The target is ADP-heptose:LPS heptosyltransferase from Sphingomonas.

Target sequence: MTIIVAPFSNSDIRDWPAEHFAAAIGHLADAWPGRIRVIGTANQRLRARDIVRQHDPDRVSNECGRIAWPQVVRELEAATCVIGNNSGVAHLAGRFGVPTLCVFSGSHQRLEWRPLGTSVVTLTRSIGCSPCHFDHGSSCPFDKACLRLITPRLVADTALALIAERARATAADAATPAQQELA

Starting minibinder sequence: SLRRLRRAAERRMAAAAEVADRIERELAARGSIGPGTLLTIYVNVHPDDPGLPLRYVSPSWRRRRQ

Folding the sequences together gives this model.
């Protein structure tokens, strides 16, 4: 059982803060028994170190630059849940029907940018400057408040709720013929 | 027929609303959201038709819109 975290995007205005990912991973590790794997490119490995380094390495690992794209595809298809920003990884996970939680910046507020799939939940928060249409975090005078106000606890709890919703749906589908015989 | 398609769409929307409601109740019970939280939760309704996305707005978001 694996939660995959894809914390980085093409544009840093869209990146939920690293310290928020680190805290959310801590909440998940406390409440959920499986592996938590952070993925990204080799260039992102040092940034991902700041996300994972305070956590138990038997539970939380930095996989940035460590797995080739074909393996990423296989890992996403097998994942229990995927957590990330608006990125290609989240879109692919949504296509596989994997429970997927996306945290969206208020910068552009484009619904067509959200991943598709019935197991996808997107969280966003509008504030007075939304949509600002900035492409870089350095342009934001509010330290990306629209993202920072989406708390680590909220993200972790939403991921757990989405995992539970999938388990609920699977149990309902399985209850029709085979499950009745075990009672 | 058009009647069958409409009923199927209504069932999918109701199912998505139930999912969103369960998630919101769980988040509220955990203290992750509350009155005045400005949060939008999108739960997809049409997995096989990407041209028909559904916006689902949390109760706090809906109360703010007039």
């Amino acid at each position: 059982m694996t939660i995959i975290v894809a914390p980085f995007s093409n544009s840093d205005i869209r990146d939920w803060p690293a310290e928020h990912f680190a805290a959310a991973i801590g909440h998940l590790a406390d409440a959920w028994p499986g592996r938590i794997r952070v993925i990204g490119t080799a260039n992102q490995r040092l940034r991902a170190r700041d996300i994972v380094r305070q956590h138990d390495p038997d539970r939380v690992s930095n996989e940035c630059g460590r797995i080739a794209w074909p393996q990423v595809v296989r890992e996403l298809e097998a994942a229990t849940c995927v957590i990330g920003n608006n990125s290609g990884v989240a879109h692919l996970a949504g296509r596989f029907g994997v429970p997927t939680l996306c945290v969206f910046s208020g910068s552009h507020q484009r619904l067509e940018w959200r991943p598709l799939g019935t197991s996808v939940v997107t969280l966003t928060r509008s504030i007075g400057c939304s949509p600002c249409h900035f492409d870089h975090g350095s342009s934001c005078p509010f330290d990306k408040a629209c993202l920072r106000l989406i708390t680590p606890r909220l993200v972790a709890d939403t991921a757990l709720a989405l995992i539970a919703e999938r388990a609920r749906a699977t149990a309902a589908d399985a209850a029709t013929p085979a499950q009745q015989e075990l009672a | 027929s058009l009647r069958r398609l409409r009923r199927a769409a209504e069932r999918r929307m109701a199912a998505a609303a139930e999912v969103a409601d369960r998630i919101e109740r769980e988040l509220a019970a955990r203290g992750s959201i509350g009155p005045g939280t400005l949060l939008t939760i999108y739960v997809n309704v049409h997995p096989d038709d990407p041209g028909l996305p559904l916006r689902y707005v949390s109760p706090s978001w809906r109360r703010r819109r007039q």

Every structure and outcome below reflects a computed prediction of the interface, and none is a laboratory measurement.

## Variant 1: L39R

L39R gives a poorer predicted binder than the starting design. L39, in the binder's first strand, packs against target L123 and L154, whereas the arginine variant cannot be placed with confidence. A charged group probably suits this nonpolar patch badly.

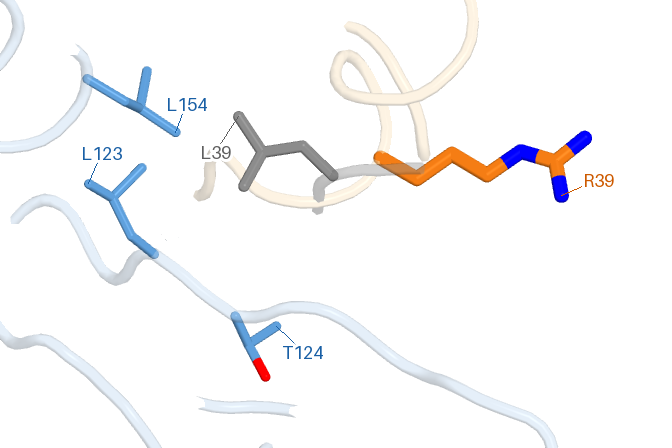
L39R beside target L123, T124 and L154, with the old side chain gray, the new one orange and target residues blue. Here and below, any dashes link polar atoms that lie close in one sampled model; the text counts only contacts that most of the models share.

## Variant 2: S32A

S32A is expected to hurt. The serine, in a binder loop, rests on target L154 and hydrogen-bonds to target D157. Alanine lacks the hydroxyl, which may explain why the variant has no reliable docking position.

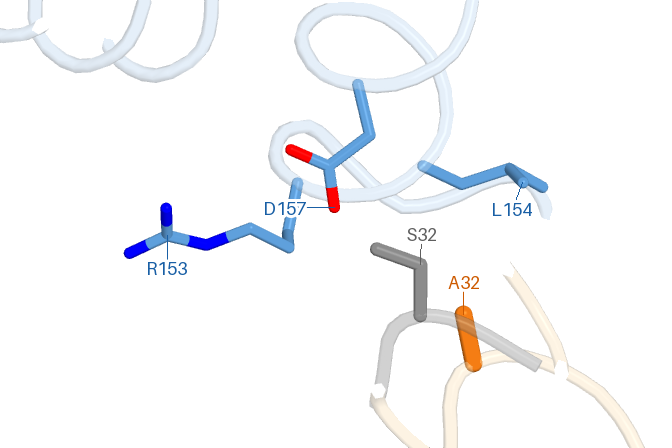
S32A near target R153, L154 and D157.

## Variant 3: N44I

N44I is computed to be unfavorable. N44, in the binder's first strand, hydrogen-bonds to target R114 and to the backbone of P115 and G117. An isoleucine side chain cannot make such bonds, a likely reason the placement becomes uncertain.

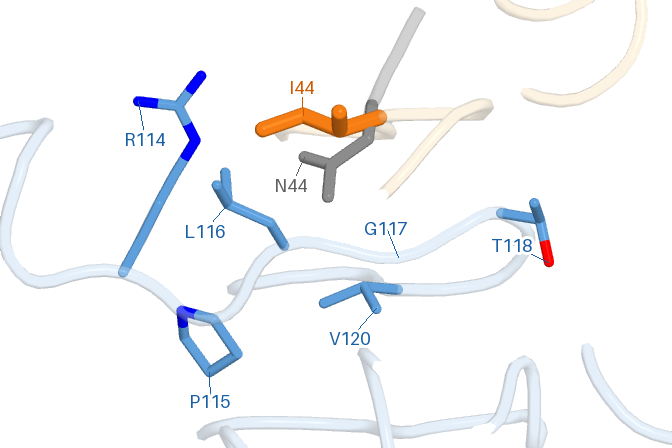
N44I with target residues R114 to T118 and V120.

## Variant 4: L39Y

L39Y comes out far ahead in the prediction and replaces the starting sequence as the working design. Where leucine touched target L123 and L154, tyrosine packs against R125, I150 and L154 and hydrogen-bonds to R125 and the backbone of L149. The larger ring appears to fill this site better.

The binder also shifts. In its first helix, R11 gains packing and a salt bridge with target E165, and R12 gains a hydrogen bond to the target's T118 backbone. Binder V19 and R22 lose their contacts with E165, and R22 leaves the like-charged target R168.

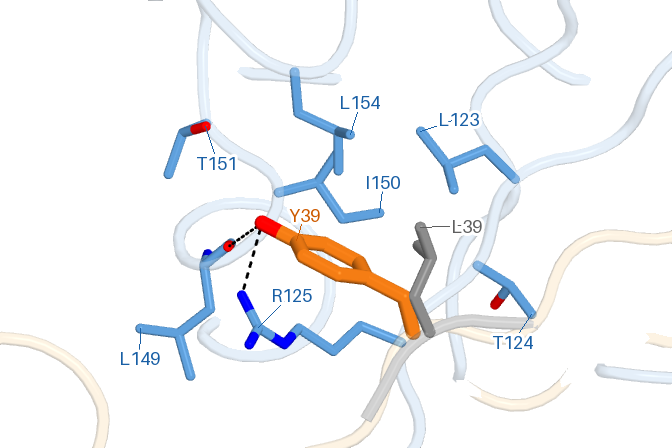
L39Y among target L123, R125, L149, I150 and L154.

## Variant 5: R4H

R4H is predicted to diminish binding sharply relative to the new working design. R4, early in the binder's first helix, only grazes target Q180, and histidine makes no lasting contact. The helix reverts to its starting contacts: binder V19 and R22 return to target E165, R22 again lies near target R168, and the new R11 and R12 interactions disappear. So small a local change does not explain the shift.

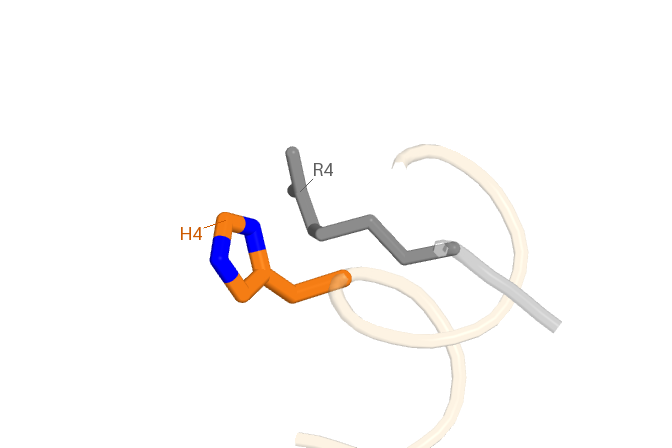
R4H, with the old binder laid onto the new pose and no target residue close enough to draw.

## Variant 6: D49E

D49E yields a much poorer predicted binder. Neither acid holds a steady target contact from this binder loop, yet the helix again trades its R11 and R12 contacts for the earlier ones. The contacts at position 49 offer no reason.

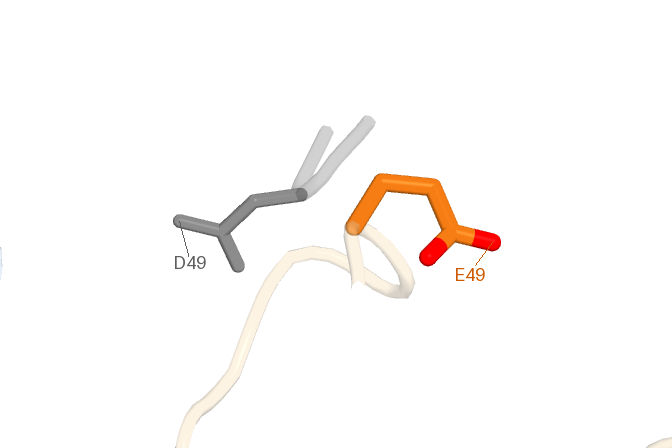
D49E, with the old binder overlaid on the new pose and no target residue within drawing range.

## Variant 7: S1Q

S1Q is expected to hurt considerably. The binder's first residue has no persistent target contact as serine or glutamine, so the cause is unclear. The same helix reversion occurs, suggesting that the working design's modelled pose is easily disturbed.

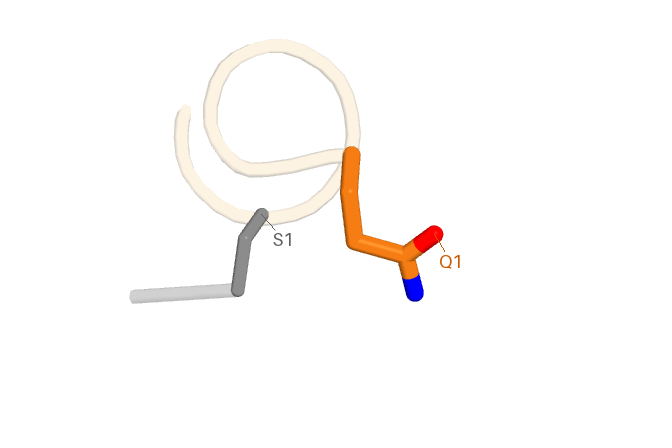
S1Q, with the old binder superimposed on the new pose and no target residue near enough to show.

## Variant 8: R12L

R12L comes out about level in the prediction and is not carried forward. In the binder's first helix, the hydrogen bond to the target's T118 backbone gives way to leucine packing against target S119, V121, L162 and E165. Binder R4 also gains a salt bridge with target D173. These gains plausibly offset the lost bond.

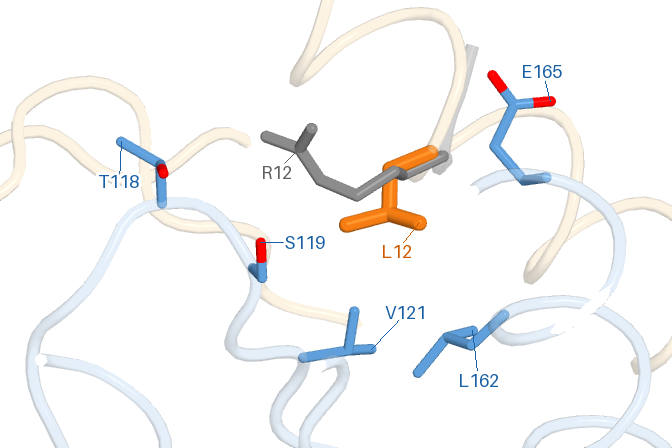
R12L with target T118, S119, V121, L162 and E165.

## Variant 9: T37D

T37D is computed to be strongly unfavorable. The threonine, in the loop before the binder's first strand, lightly touches target R125, S126, I127 and L149, and aspartate leaves the docking unresolved. A charge beside the nonpolar I127 and L149 may be costly despite the nearby arginine.

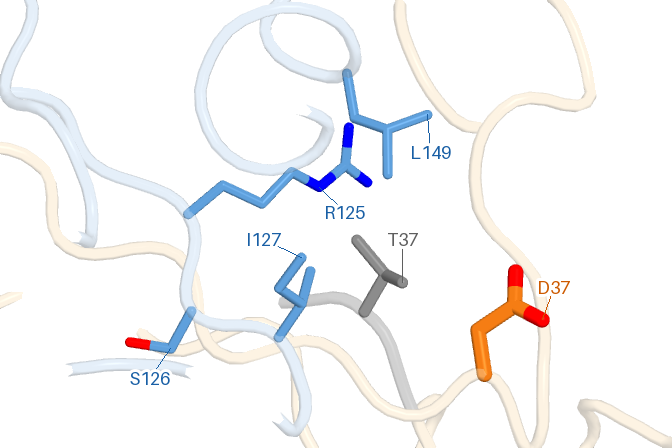
T37D, laid onto the earlier design's pose, near target R125, S126, I127 and L149.

## Variant 10: A15L

A15L falls far behind in the prediction. A15, in the binder's first helix, packs against target A161, while the leucine variant finds no dependable pose. The two surfaces probably approach too closely here to admit the larger side chain.

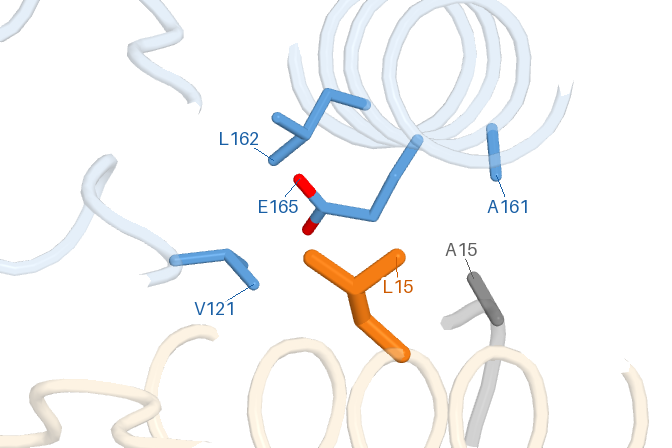
A15L facing target V121, A161, L162 and E165.

## Variant 11: R12A

R12A is predicted to diminish binding greatly. The binder loses the arginine that hydrogen-bonds to the target's T118 backbone, and its placement becomes uncertain. Since leucine is tolerated, this helix position seems to need a side chain long enough to reach the target, through either bonding or packing.

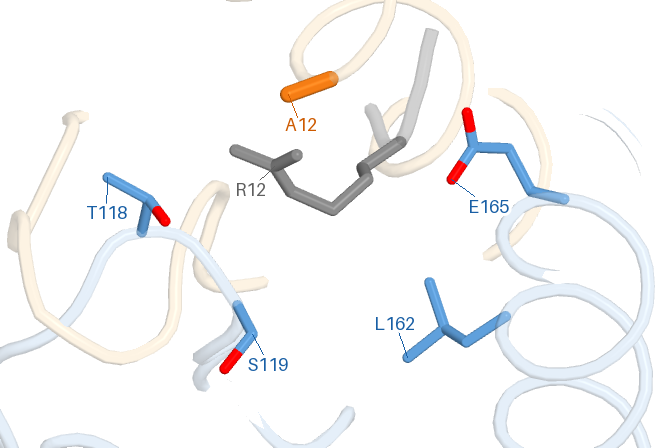
R12A, laid onto the earlier design's pose, near target T118, S119, L162 and E165.

## Variant 12: G36A

G36A is a poorer predicted binder. The loop glycine just brushes target S126, alanine makes no stable contact, and the binder's helix returns to its starting contacts. Glycine may allow a backbone shape that alanine disfavors, though the contacts do not establish this.

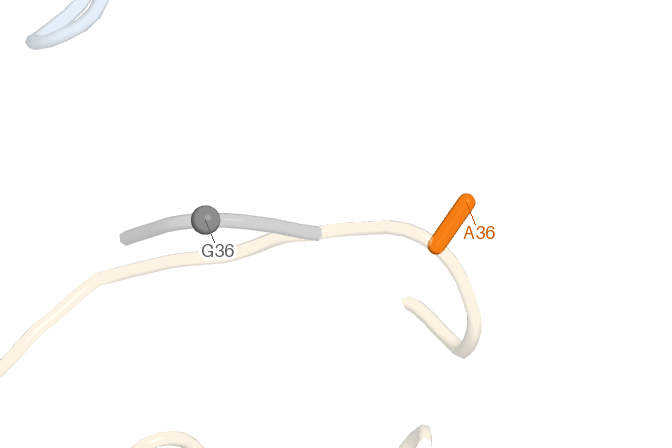
G36A, with the old binder laid onto the new pose and no target residue close enough to appear.

## Variant 13: Y39H

Y39H is expected to hurt. Histidine keeps the binder strand's packing against target R125 and L154 but loses the I150 contact and the hydrogen bonds to R125 and L149. Its smaller, more polar ring probably fills the site less well.

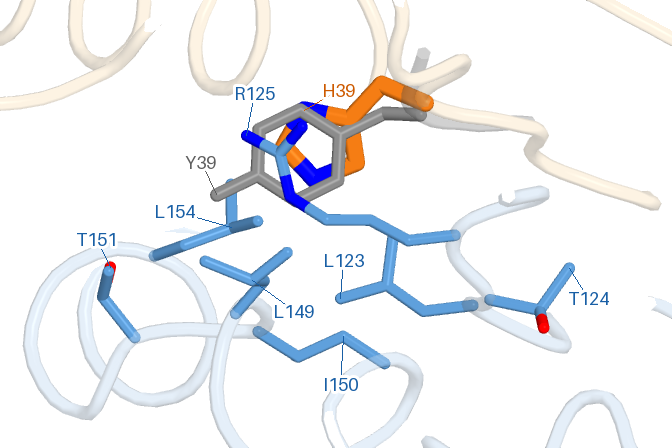
Y39H among target L123, R125, L149, I150 and L154.

## Variant 14: H46S

H46S leaves predicted binding essentially unchanged and is not adopted. Histidine in this binder loop skims target T118, and serine skims G117 and T118. Neither appears to contribute much.

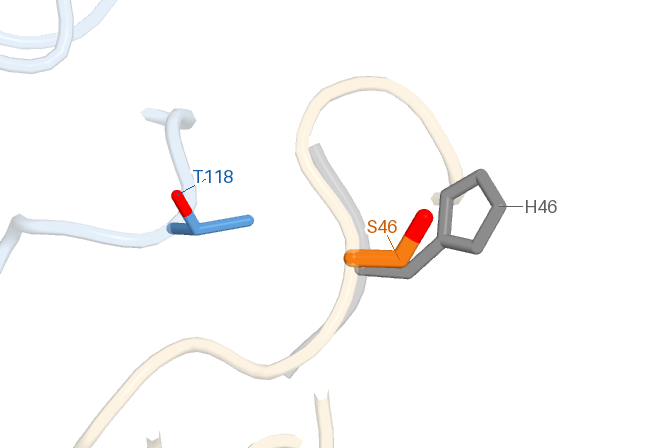
H46S beside target T118.

## Variant 15: Y42N

Y42N is computed to be highly unfavorable. Y42, in the binder's first strand, packs against target L111 and T122. Asparagine keeps the backbone pairing with T122, and it hydrogen-bonds to and packs against target R114, but the ring's packing is lost and the helix reverts. The new polar contact apparently cannot replace a broad aromatic surface.

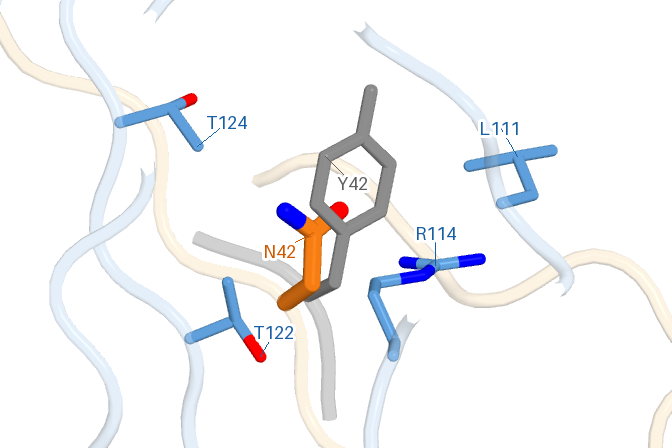
Y42N with target L111, R114, T122 and T124.

## Variant 16: P53Y

P53Y is predicted to boost binding and joins L39Y in the working design. Proline, in the binder's second strand, touches only target R114, whereas tyrosine covers both L111 and R114. Binder Y42 also gains packing against R114, and binder P50 against target L116. The ring likely helps by extending the buried surface over the leucine and the arginine's long side chain.

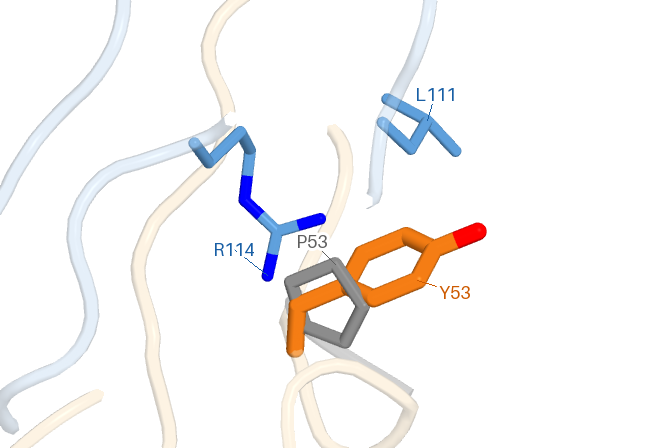
P53Y against target L111 and R114.

## Variant 17: Y39F

Y39F comes out ahead in the prediction and is carried forward with P53Y. In the working design, the strand's tyrosine hydrogen-bonds to target R125 and packs against R125 and L154. Phenylalanine gives up that bond but packs more widely, against L123, T124, R125, I150 and L154, while binder Y42 loses its packing on target T122. This suggests that the earlier gain from tyrosine owes more to the ring than to the hydroxyl.

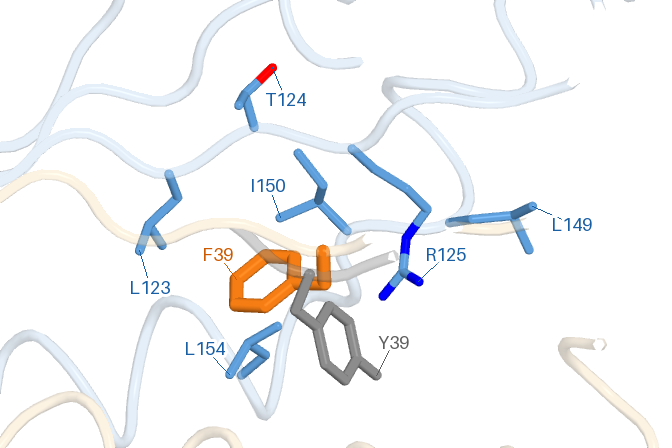
Y39F among target L123, T124, R125, I150 and L154.

## Variant 18: L38E

L38E gives a far poorer predicted binder. L38, in the binder's first strand, pairs backbone to backbone with target S126. Glutamate instead makes a backbone hydrogen bond and packing contact with target R125, without a salt bridge, and the helix reverts once more. Losing the S126 pairing may loosen this end of the strand.

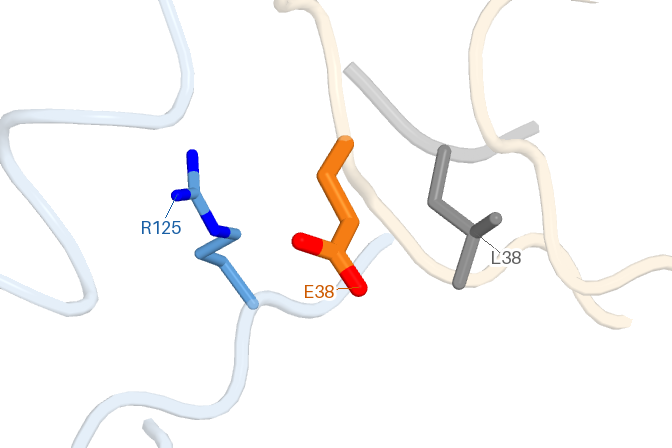
L38E beside target R125, with the old binder laid onto the new pose.

## Final design

The best design is variant 17, which differs from the start by L39F and P53Y. It is a far better predicted binder than the starting design, and its interface is modelled with confidence.

Final sequence: SLRRLRRAAERRMAAAAEVADRIERELAARGSIGPGTLFTIYVNVHPDDPGLYLRYVSPSWRRRRQ

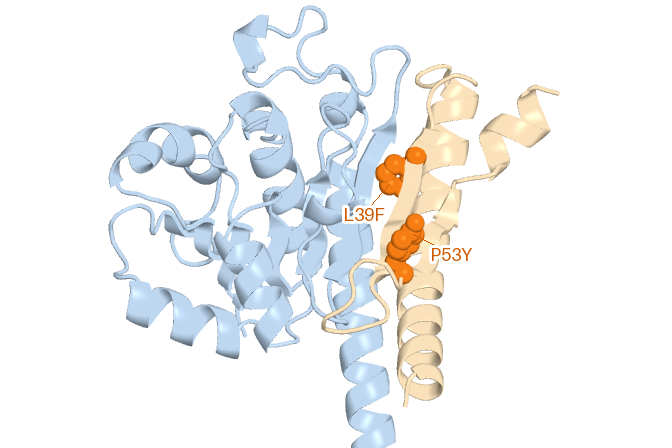
The final complex, with the target pale blue, the binder pale orange and side chains that differ from the start as orange spheres.

## What the predictions favor

The predictions favor a binder strand paired along the target's strand, with binder L38, T40, Y42 and N44 bonding backbone to backbone with target S126, T124, T122 and V120. Aromatic side chains suit two sites along it. Binder position 39 faces target L123, R125, I150 and L154, where phenylalanine does best, tyrosine comes next, and leucine, histidine and arginine do less well. Tyrosines at binder positions 42 and 53 cover target L111 and R114. At position 44, asparagine supplies hydrogen bonds to the backbone of target P115 and G117.

The binder's first helix forms the other main contact surface. The favored pose has salt bridges from binder R11 to target E165, R22 to D157 and E24 to R125, with binder V19, I23 and L27 packing along the target surface from T151 to T158. Binder position 15 is best kept small opposite target A161, while position 12 needs reach, which arginine or leucine provides.

The predictions argue against acids at binder positions 37 and 38, even near target R125, and against replacing Y42 with a small polar residue, N44 with a nonpolar one, or S32 or G36 with alanine. Distance from the interface is no guarantee of tolerance, since the mutations at binder positions 1, 4 and 49 each carry a large predicted cost with little or no direct contact.